Scientist: How does the starting design sit on its target, the HTH-type transcriptional repressor YtrA from Actinomycetota?

The target sequence is MLIRIDTNSSVPLFEQITSALRRAIADGSLPGGSPLPPARELAEGLEVNMHTVLRAYQILCAEDLVNMRRGRGAYVSDNHPDSRALIIEQVQGLVLQAKRLGFNSDEVVELIKGAMA

The starting design, a 76-residue minibinder, is QSEEEKEIEILEDLVESILEEAEKIAKENDDKENLNLVLFYMKYLESQDLESVEEWEEMLEDARDFKNEILEAIKQ

A model of the two together, with the target as the first chain:
């Protein structure tokens, strides 16, 4: 699994790691049930602190793209993770533009509800 | 209980103590983001099967680095 980070970017390192892993889940490079690398191992390979990787794993768990289980560690969800990752990427793009255009969260939620009706 | 198993138990207790200190620091300073990360760190550690002294020594150093960064963030 190849993750490239840009230490010169204004995007925090944990967000770059999160986006790279989410993209890999979305395109099927990390299929459902796949283990994530141990956080220390990934951190050594990227030359970042382990807690930077843990922060990325935390976000992916909050998005239900990654699960943790005693004895198994962190792994990609078994429940349509590629489809979920794709939708989350679209939502993040929408949220970015909505904030730039001055929409609040209630307005965005109502637009989404109307579109899905 | 082997000498290695005793050493692992000591290291595990040290890591847990450091994370508990990090949790206290984050709570006392209303650092919600780092508090949530400490709690996740604890869950992540429970999900791992660390079985060697070397693995626990590495985890100890990582936990110390994490606590120190929380402390540095508060001072800024």
């Amino acid at each position: 699994m190849l993750i490239r980070i840009d230490t010169n970017s204004s995007v925090p390192l944990f967000e770059q790691i999160t986006s790279a892993l989410r993209r890999a889940i979305a395109d099927g490079s990390l299929p459902g049930g796949s283990p994530l690398p141990p956080a220390r191992e990934l951190a050594e390979g990227l030359e970042v602190n382990m807690h930077t990787v843990l922060r990325a794993y935390q976000i992916l768990c909050a998005e239900d793209l990654v699960n943790m289980r005693r004895g198994r560690g962190a792994y990609v969800s078994d429940n349509h993770p590629d489809s979920r990752a794709l939708i989350i990427e679209q939502v993040q793009g929408l949220v970015l533009q909505a904030k730039r255009l001055g929409f609040n969260s209630d307005e965005v939620v109502e637009l989404i509800k109307g579109a899905m009706a | 209980q082997s000498e290695e198993e005793k050493e692992i138990e000591i290291l595990e207790d040290l890591v847990e103590s450091i994370l508990e200190e990090a949790e206290k620091i984050a709570k006392e300073n209303d650092d919600k983001e780092n508090l949530n990360l400490v709690l996740f760190y604890m869950k992540y550690l429970e999900s791992q099967d660390l079985e060697s002294v070397e693995e626990w020594e590495e985890m100890l150093e990582d936990a110390r680095d994490f606590k120190n960064e929380i402390l540095e963030a508060i001072k800024q």

Colleague: Nothing here has been made or assayed, so structures and binding effects alike are predictions. The binder's second helix lays L37, F40, Y41 and Y44 across a target patch centered on L54 and running from M50 to M68. Its third helix covers target M50 and H51, with binder E58 and D62 forming salt bridges to target R40.

Scientist: What does N36D/E46L/D62E/F66W do?

Colleague: It gives a large predicted loss. Binder D36 keeps the backbone hydrogen bond to target Q58, and L46 stays peripheral. But the longer E62 loses the salt bridge to target R40, and although W66 still meets target H51, binder E69 stops packing there. Either disturbance could contribute.

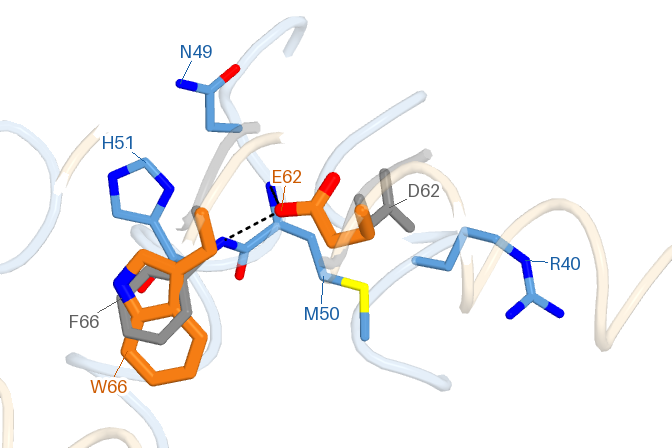
D62E and F66W near target R40, M50 and H51, with old side chains gray, new ones orange and target residues blue. Dashes in these pictures mark polar contacts in a single prediction; the discussion ignores those that don't recur across predictions.

Scientist: And D62W alone?

Colleague: It ranks lower. Tryptophan reaches target M50, H51 and L54, but gives up the R40 salt bridge, and binder Y41 loses contact with M50. The big ring may crowd its neighbor.

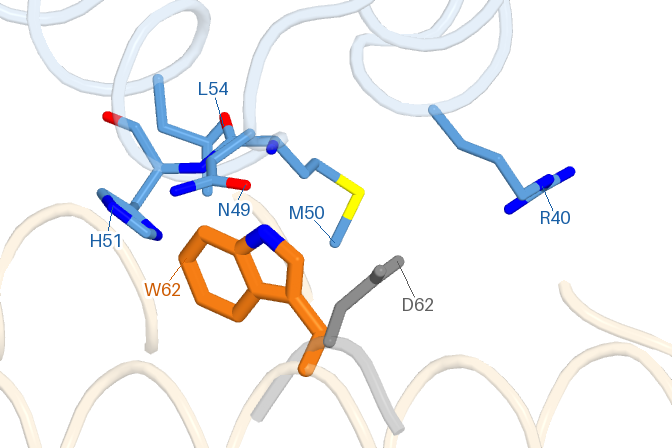
D62W with target R40, M50, H51 and L54.

Scientist: How does D30G/N34Y/Y41M/A63V fare?

Colleague: The calculation disfavors it. Of these binder positions, only 41 steadily touches the target, and methionine still meets target M50 and L54. However, binder Y44 loses target Y57 and binder M59 loses M50. Removing the ring may loosen nearby packing, though the other mutations could alter the binder's own shape.

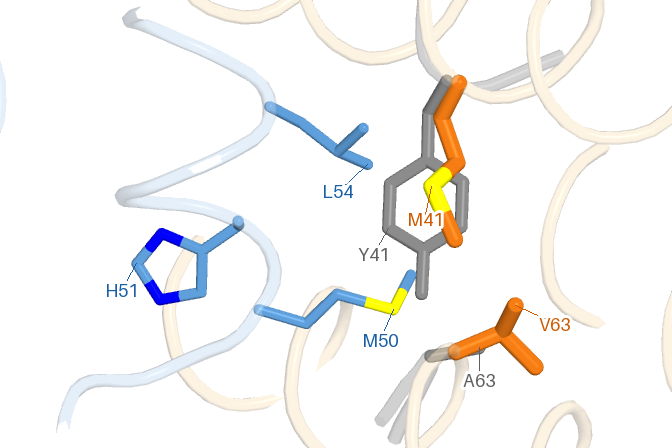
Y41M and A63V near target M50, H51 and L54.

Scientist: What about D65I, on the third helix?

Colleague: That is a predicted gain, and it becomes the baseline. The aspartate only grazes target H51, and isoleucine grazes N49 and H51, so the contacts explain little. Perhaps an uncharged side chain is easier to shelter from water at this edge.

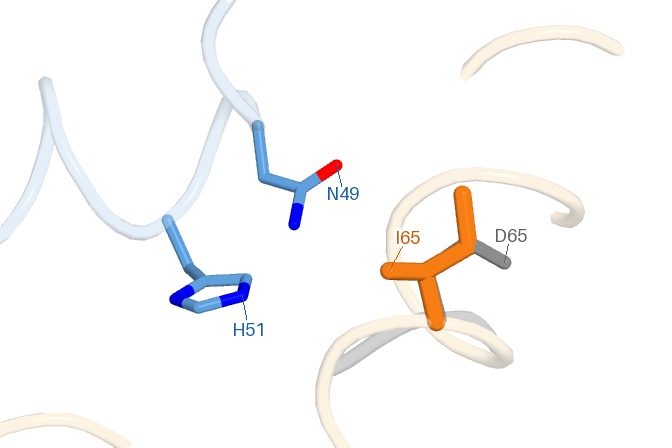
D65I beside target N49 and H51.

Scientist: Where does F40W/Y41L/S47Y/E58D land?

Colleague: Far below the baseline, with no reliable placement on the target. It alters binder F40 and Y41 in the hydrophobic center, S47 against target G71 and G73, and E58 at target R40. Without a trustworthy model, the loss can't be traced to any one.

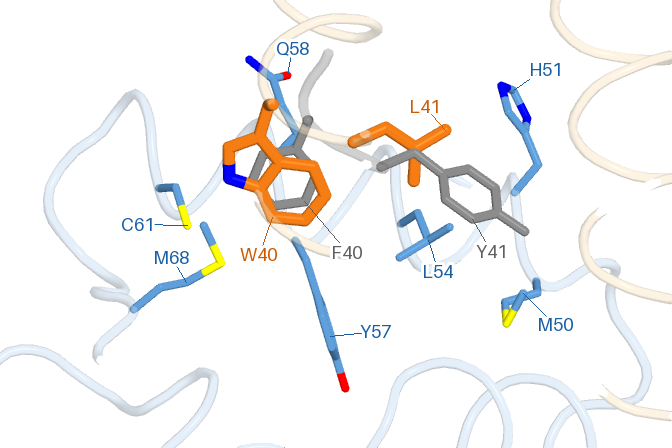
F40W and Y41L with target M50, L54, Y57 and M68.

Scientist: What does the calculation make of D62F?

Colleague: It strongly disfavors it. Phenylalanine lies against target R40 and M50 but cannot form aspartate's salt bridge. As with tryptophan, nonpolar contact seems a poor substitute for the small acid.

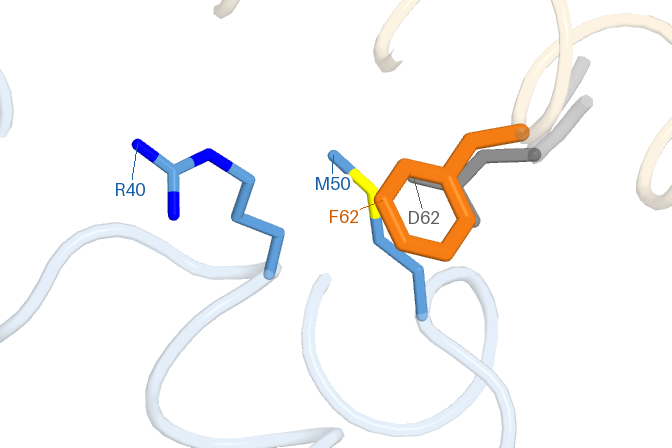
D62F against target R40 and M50.

Scientist: And shortening the binder's glutamate with E33D?

Colleague: Predicted affinity is about the same, so the baseline stays. The salt bridge to target R55 fades to a glancing contact, suggesting that this pair contributes little.

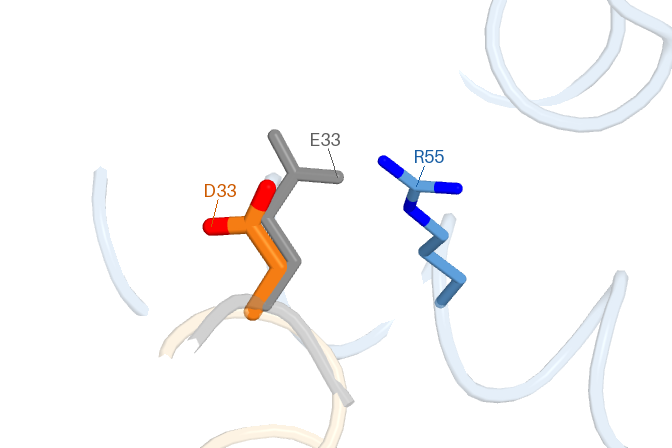
E33D near target R55.

Scientist: What if it comes as E33D/E46D/Q48L/D49G?

Colleague: That ranks level too, and isn't kept. Here binder D33 does pair with target R55, and D46 gains a salt bridge to target R70, while the loop residues at 48 and 49 make little or no contact. Water competes well for charges at a rim, which may explain why the extra pairing brings no net benefit.

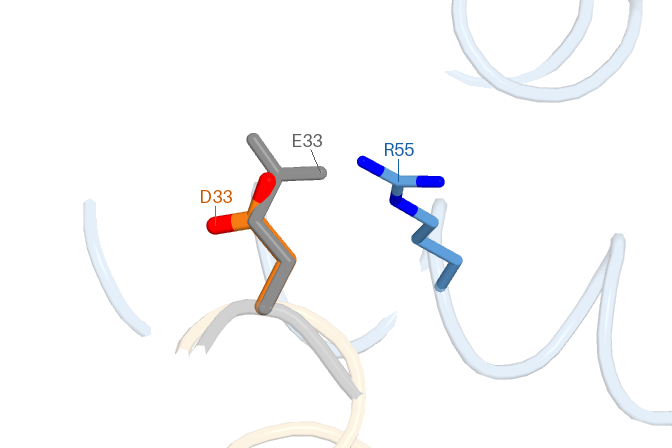
E33D, from the combined candidate, with target R55.

Scientist: How about D62E by itself?

Colleague: It is expected to be a weaker binder. Glutamate rests against target R40 and M50, but the salt bridge disappears despite the unchanged charge. One extra methylene apparently misplaces the carboxylate, so length seems to matter here too.

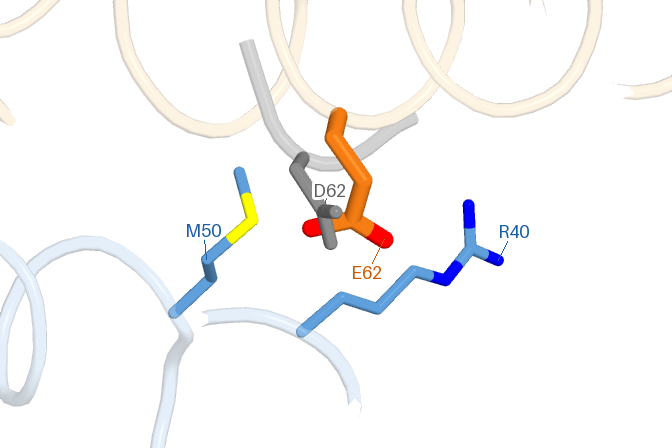
D62E beside target R40 and M50.

Scientist: And F40W alone?

Colleague: Predicted affinity is lower. Tryptophan meets the same target residues as phenylalanine: L54, Y57, Q58, C61 and M68. The contacts don't reveal the cost, though the larger ring may fit less comfortably.

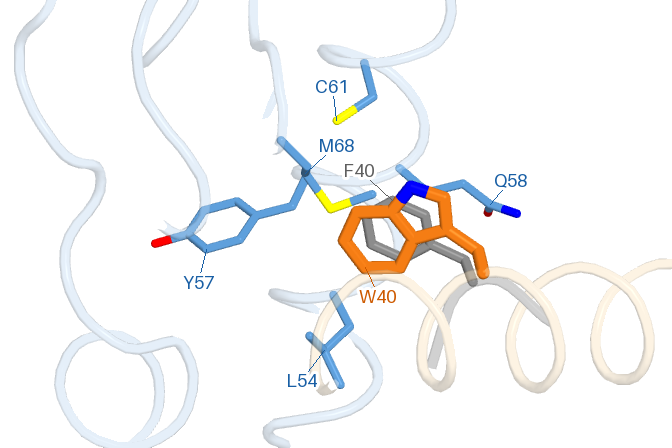
F40W among target L54, Y57, Q58, C61 and M68.

Scientist: What comes of D13N/K43R/Q48M/E58Y?

Colleague: The calculation favors it, and all four mutations join the baseline. Binder N13 is away from the interface, R43 packs against target M68 as lysine does, and M48 stays marginal. Y58 gives up a salt bridge to target R40 but escapes the like charge of target E44, and packs against both and M50.

Nearby, binder D62 trades its R40 salt bridge for hydrogen bonds to the backbone of target M50 and H51. Binder Y41 gains contact with H51, while E69 loses a hydrogen bond to target N49. Y58 is a plausible driver, but no candidate isolates it.

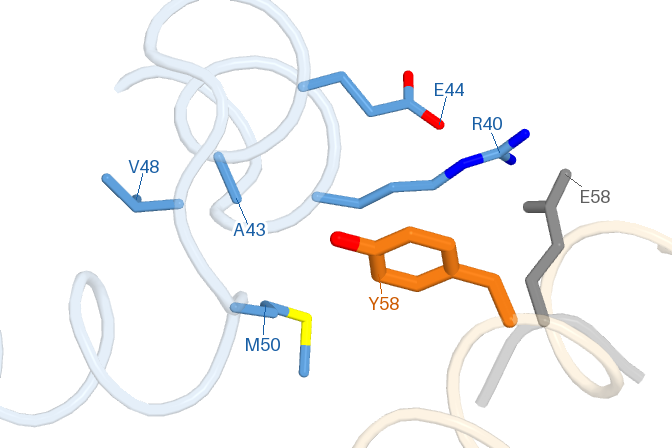
E58Y with target R40, A43, E44, V48 and M50.

Scientist: How does N36V/L37E/E54K/Y58R compare?

Colleague: It ranks much lower. The binder shifts, none of the four new residues holds a steady contact, and binder D62 loses its hydrogen bonds to the target backbone. E37 puts a charge where leucine covers target L54, and R58 brings a positive charge to the position facing target R40. Either could dislodge the binder.

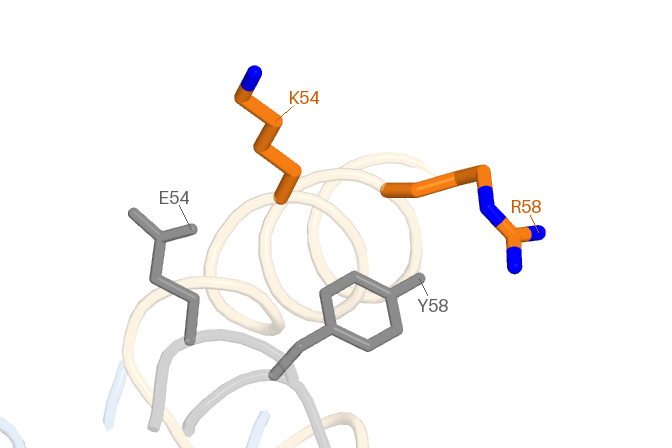
Y58R and E54K, with the old binder laid onto the new pose and no target residue close enough to draw.

Scientist: What about I10E/Y41F/Y58E/I65D?

Colleague: A predicted loss. Binder position 10 makes no contact, while 58 and 65 revert to their starting acids. Binder E58, E61 and D62 all form salt bridges with target R40, but E58 again sits near target E44, and F41 and D62 lose their contact and hydrogen bonds, respectively, with target H51. D62 also loses its bond to the M50 backbone. The added bridges apparently don't compensate.

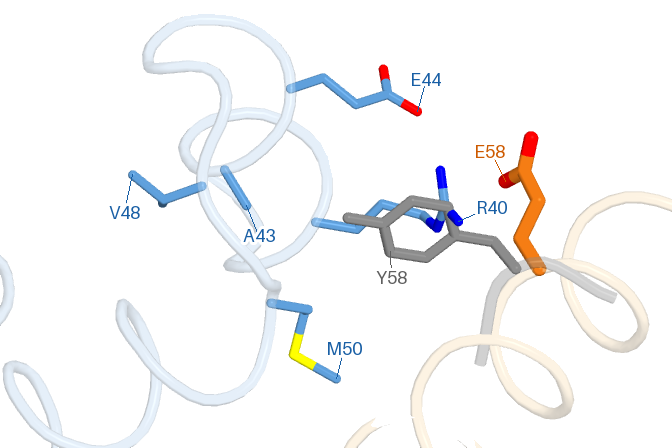
Y58E near target R40, E44 and M50.

Scientist: And L37Y/F40W/Y44W/D49N?

Colleague: It is expected to be a much weaker binder. Binder Y37 adds a hydrogen bond to target H51's backbone, and N49 stays peripheral. But W40 loses target C61, and W44 loses target Y57 and the hydrogen bond to target A39's backbone. Binder S47 also loses its bond to target G73. Three enlarged side chains probably overfill this surface.

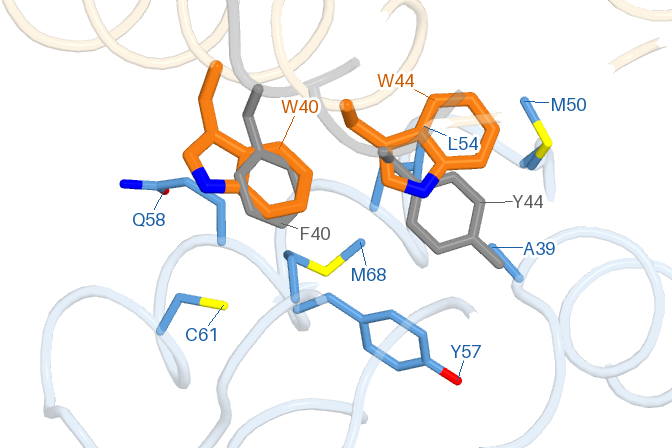
F40W and Y44W with target A39, L54, Y57, C61 and M68.

Scientist: How does Y41K/I65Y/F66Y/E69L do?

Colleague: It ranks lower. Binder K41 hydrogen-bonds to target H51 but abandons tyrosine's packing against target M50 and L54. Binder Y65, Y66 and L69 all touch H51, yet the hydrogen bonds to its side chain from binder E69 and D62 are gone. Lost packing and lost polar contacts could both matter.

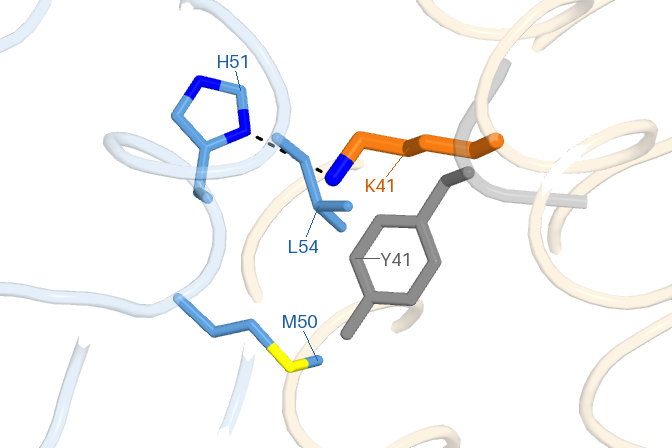
Y41K near target M50, H51 and L54.

Scientist: Does reversing a charge with K32E matter?

Colleague: The prediction is essentially unchanged, and the baseline stays. Neither side chain steadily touches the target from this spot on the second helix.

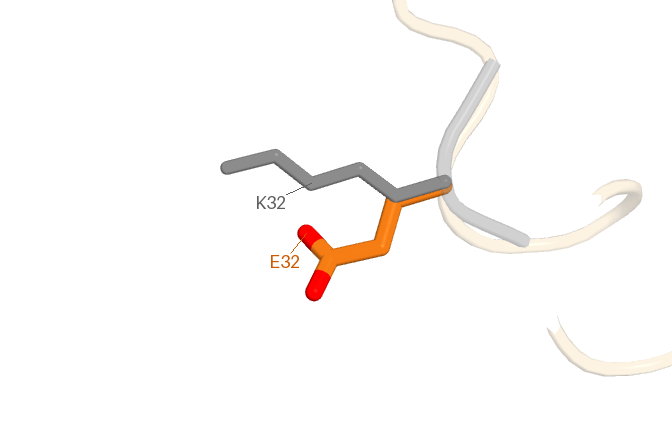
K32E, with no target residue close enough to draw.

Scientist: What about L37W/E46K/E55K/Y58I?

Colleague: That is a large predicted loss. Binder W37 adds contact with target Q58, but I58 keeps only target R40, losing E44 and M50. Binder M59 also loses M50, and D62 swaps its hydrogen bonds to the target backbone for the R40 salt bridge. The lysines replace acids near target R70 and R40, so charge may contribute alongside the thinner cover on M50.

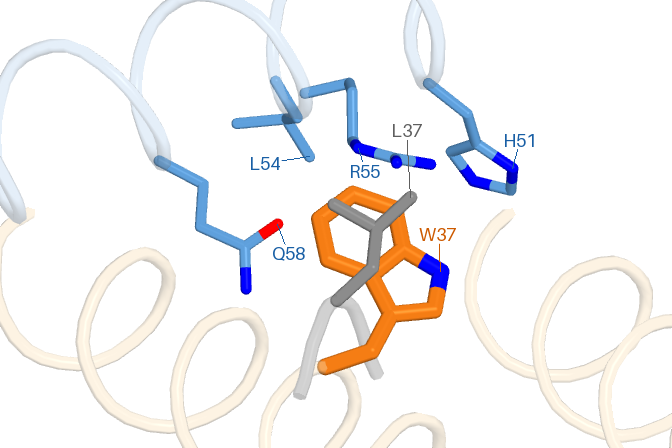
L37W with target H51, L54, R55 and Q58.

Scientist: And Y41F on its own?

Colleague: Predicted affinity is much lower, though only a hydroxyl is removed. Phenylalanine keeps target M50 and L54 but loses H51. Binder Y58 and M59 come off M50, and D62 loses its hydrogen bond to that residue's backbone. The hydroxyl may help seat the third helix, although it shows no hydrogen bond of its own to the target.

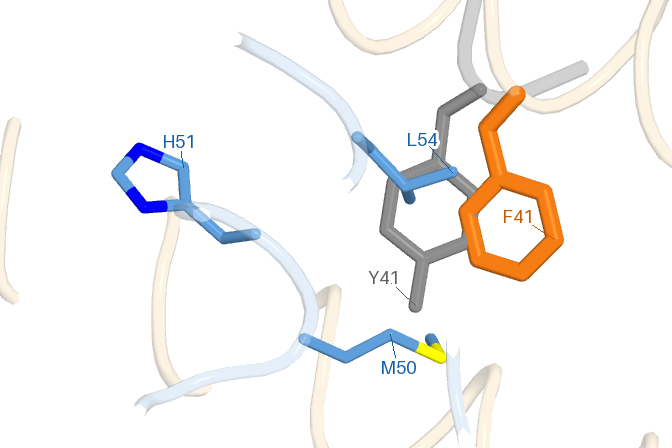
Y41F with target M50, H51 and L54.

Scientist: What does E33N do?

Colleague: It ranks about even, so the baseline keeps E33. Asparagine loses the salt bridge and any steady contact with target R55, again suggesting that the pair is dispensable.

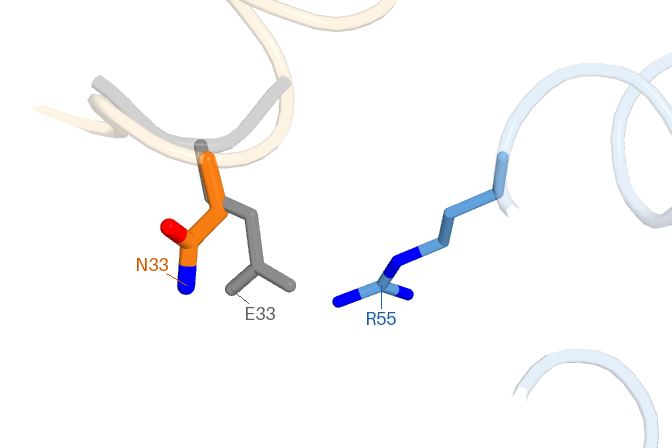
E33N near target R55.

Scientist: Which design is best overall?

Colleague: The one carrying D13N/K43R/Q48M/E58Y/D65I. Its predicted affinity is far higher than the starting design's, and its interface is modelled with confidence.

Its sequence is QSEEEKEIEILENLVESILEEAEKIAKENDDKENLNLVLFYMRYLESMDLESVEEWEYMLEDARIFKNEILEAIKQ

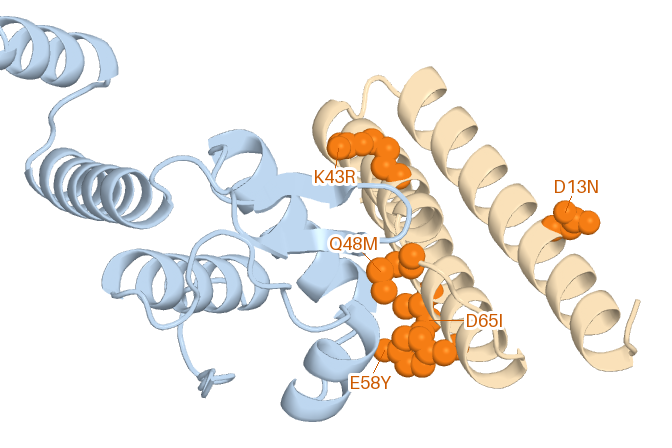
The whole final complex, with the target pale blue, the binder pale orange and side chains that differ from the start as orange spheres.

Scientist: So what does this target want from a binder?

Colleague: The predictions favor closely fitted nonpolar cover around target L54, Y57 and M68, supplied by binder L37, F40 and Y44, with hydrogen bonds from Y44 and S47 to the target backbone. Around target M50 and H51, they favor tyrosine at binder 41, the short aspartate at 62 and isoleucine over aspartate at 65, with F66 and E69 also meeting H51. Tyrosine at 58 looks well suited to target R40, E44 and M50, though that evidence comes from combined mutations.

They disfavor tryptophan at 40, removing the hydroxyl at 41, and a longer or aromatic side chain at 62. Charges at binder 32 and 33 appear to matter little, and extra salt bridges are not expected to make up for a poorer fit around target M50 and H51.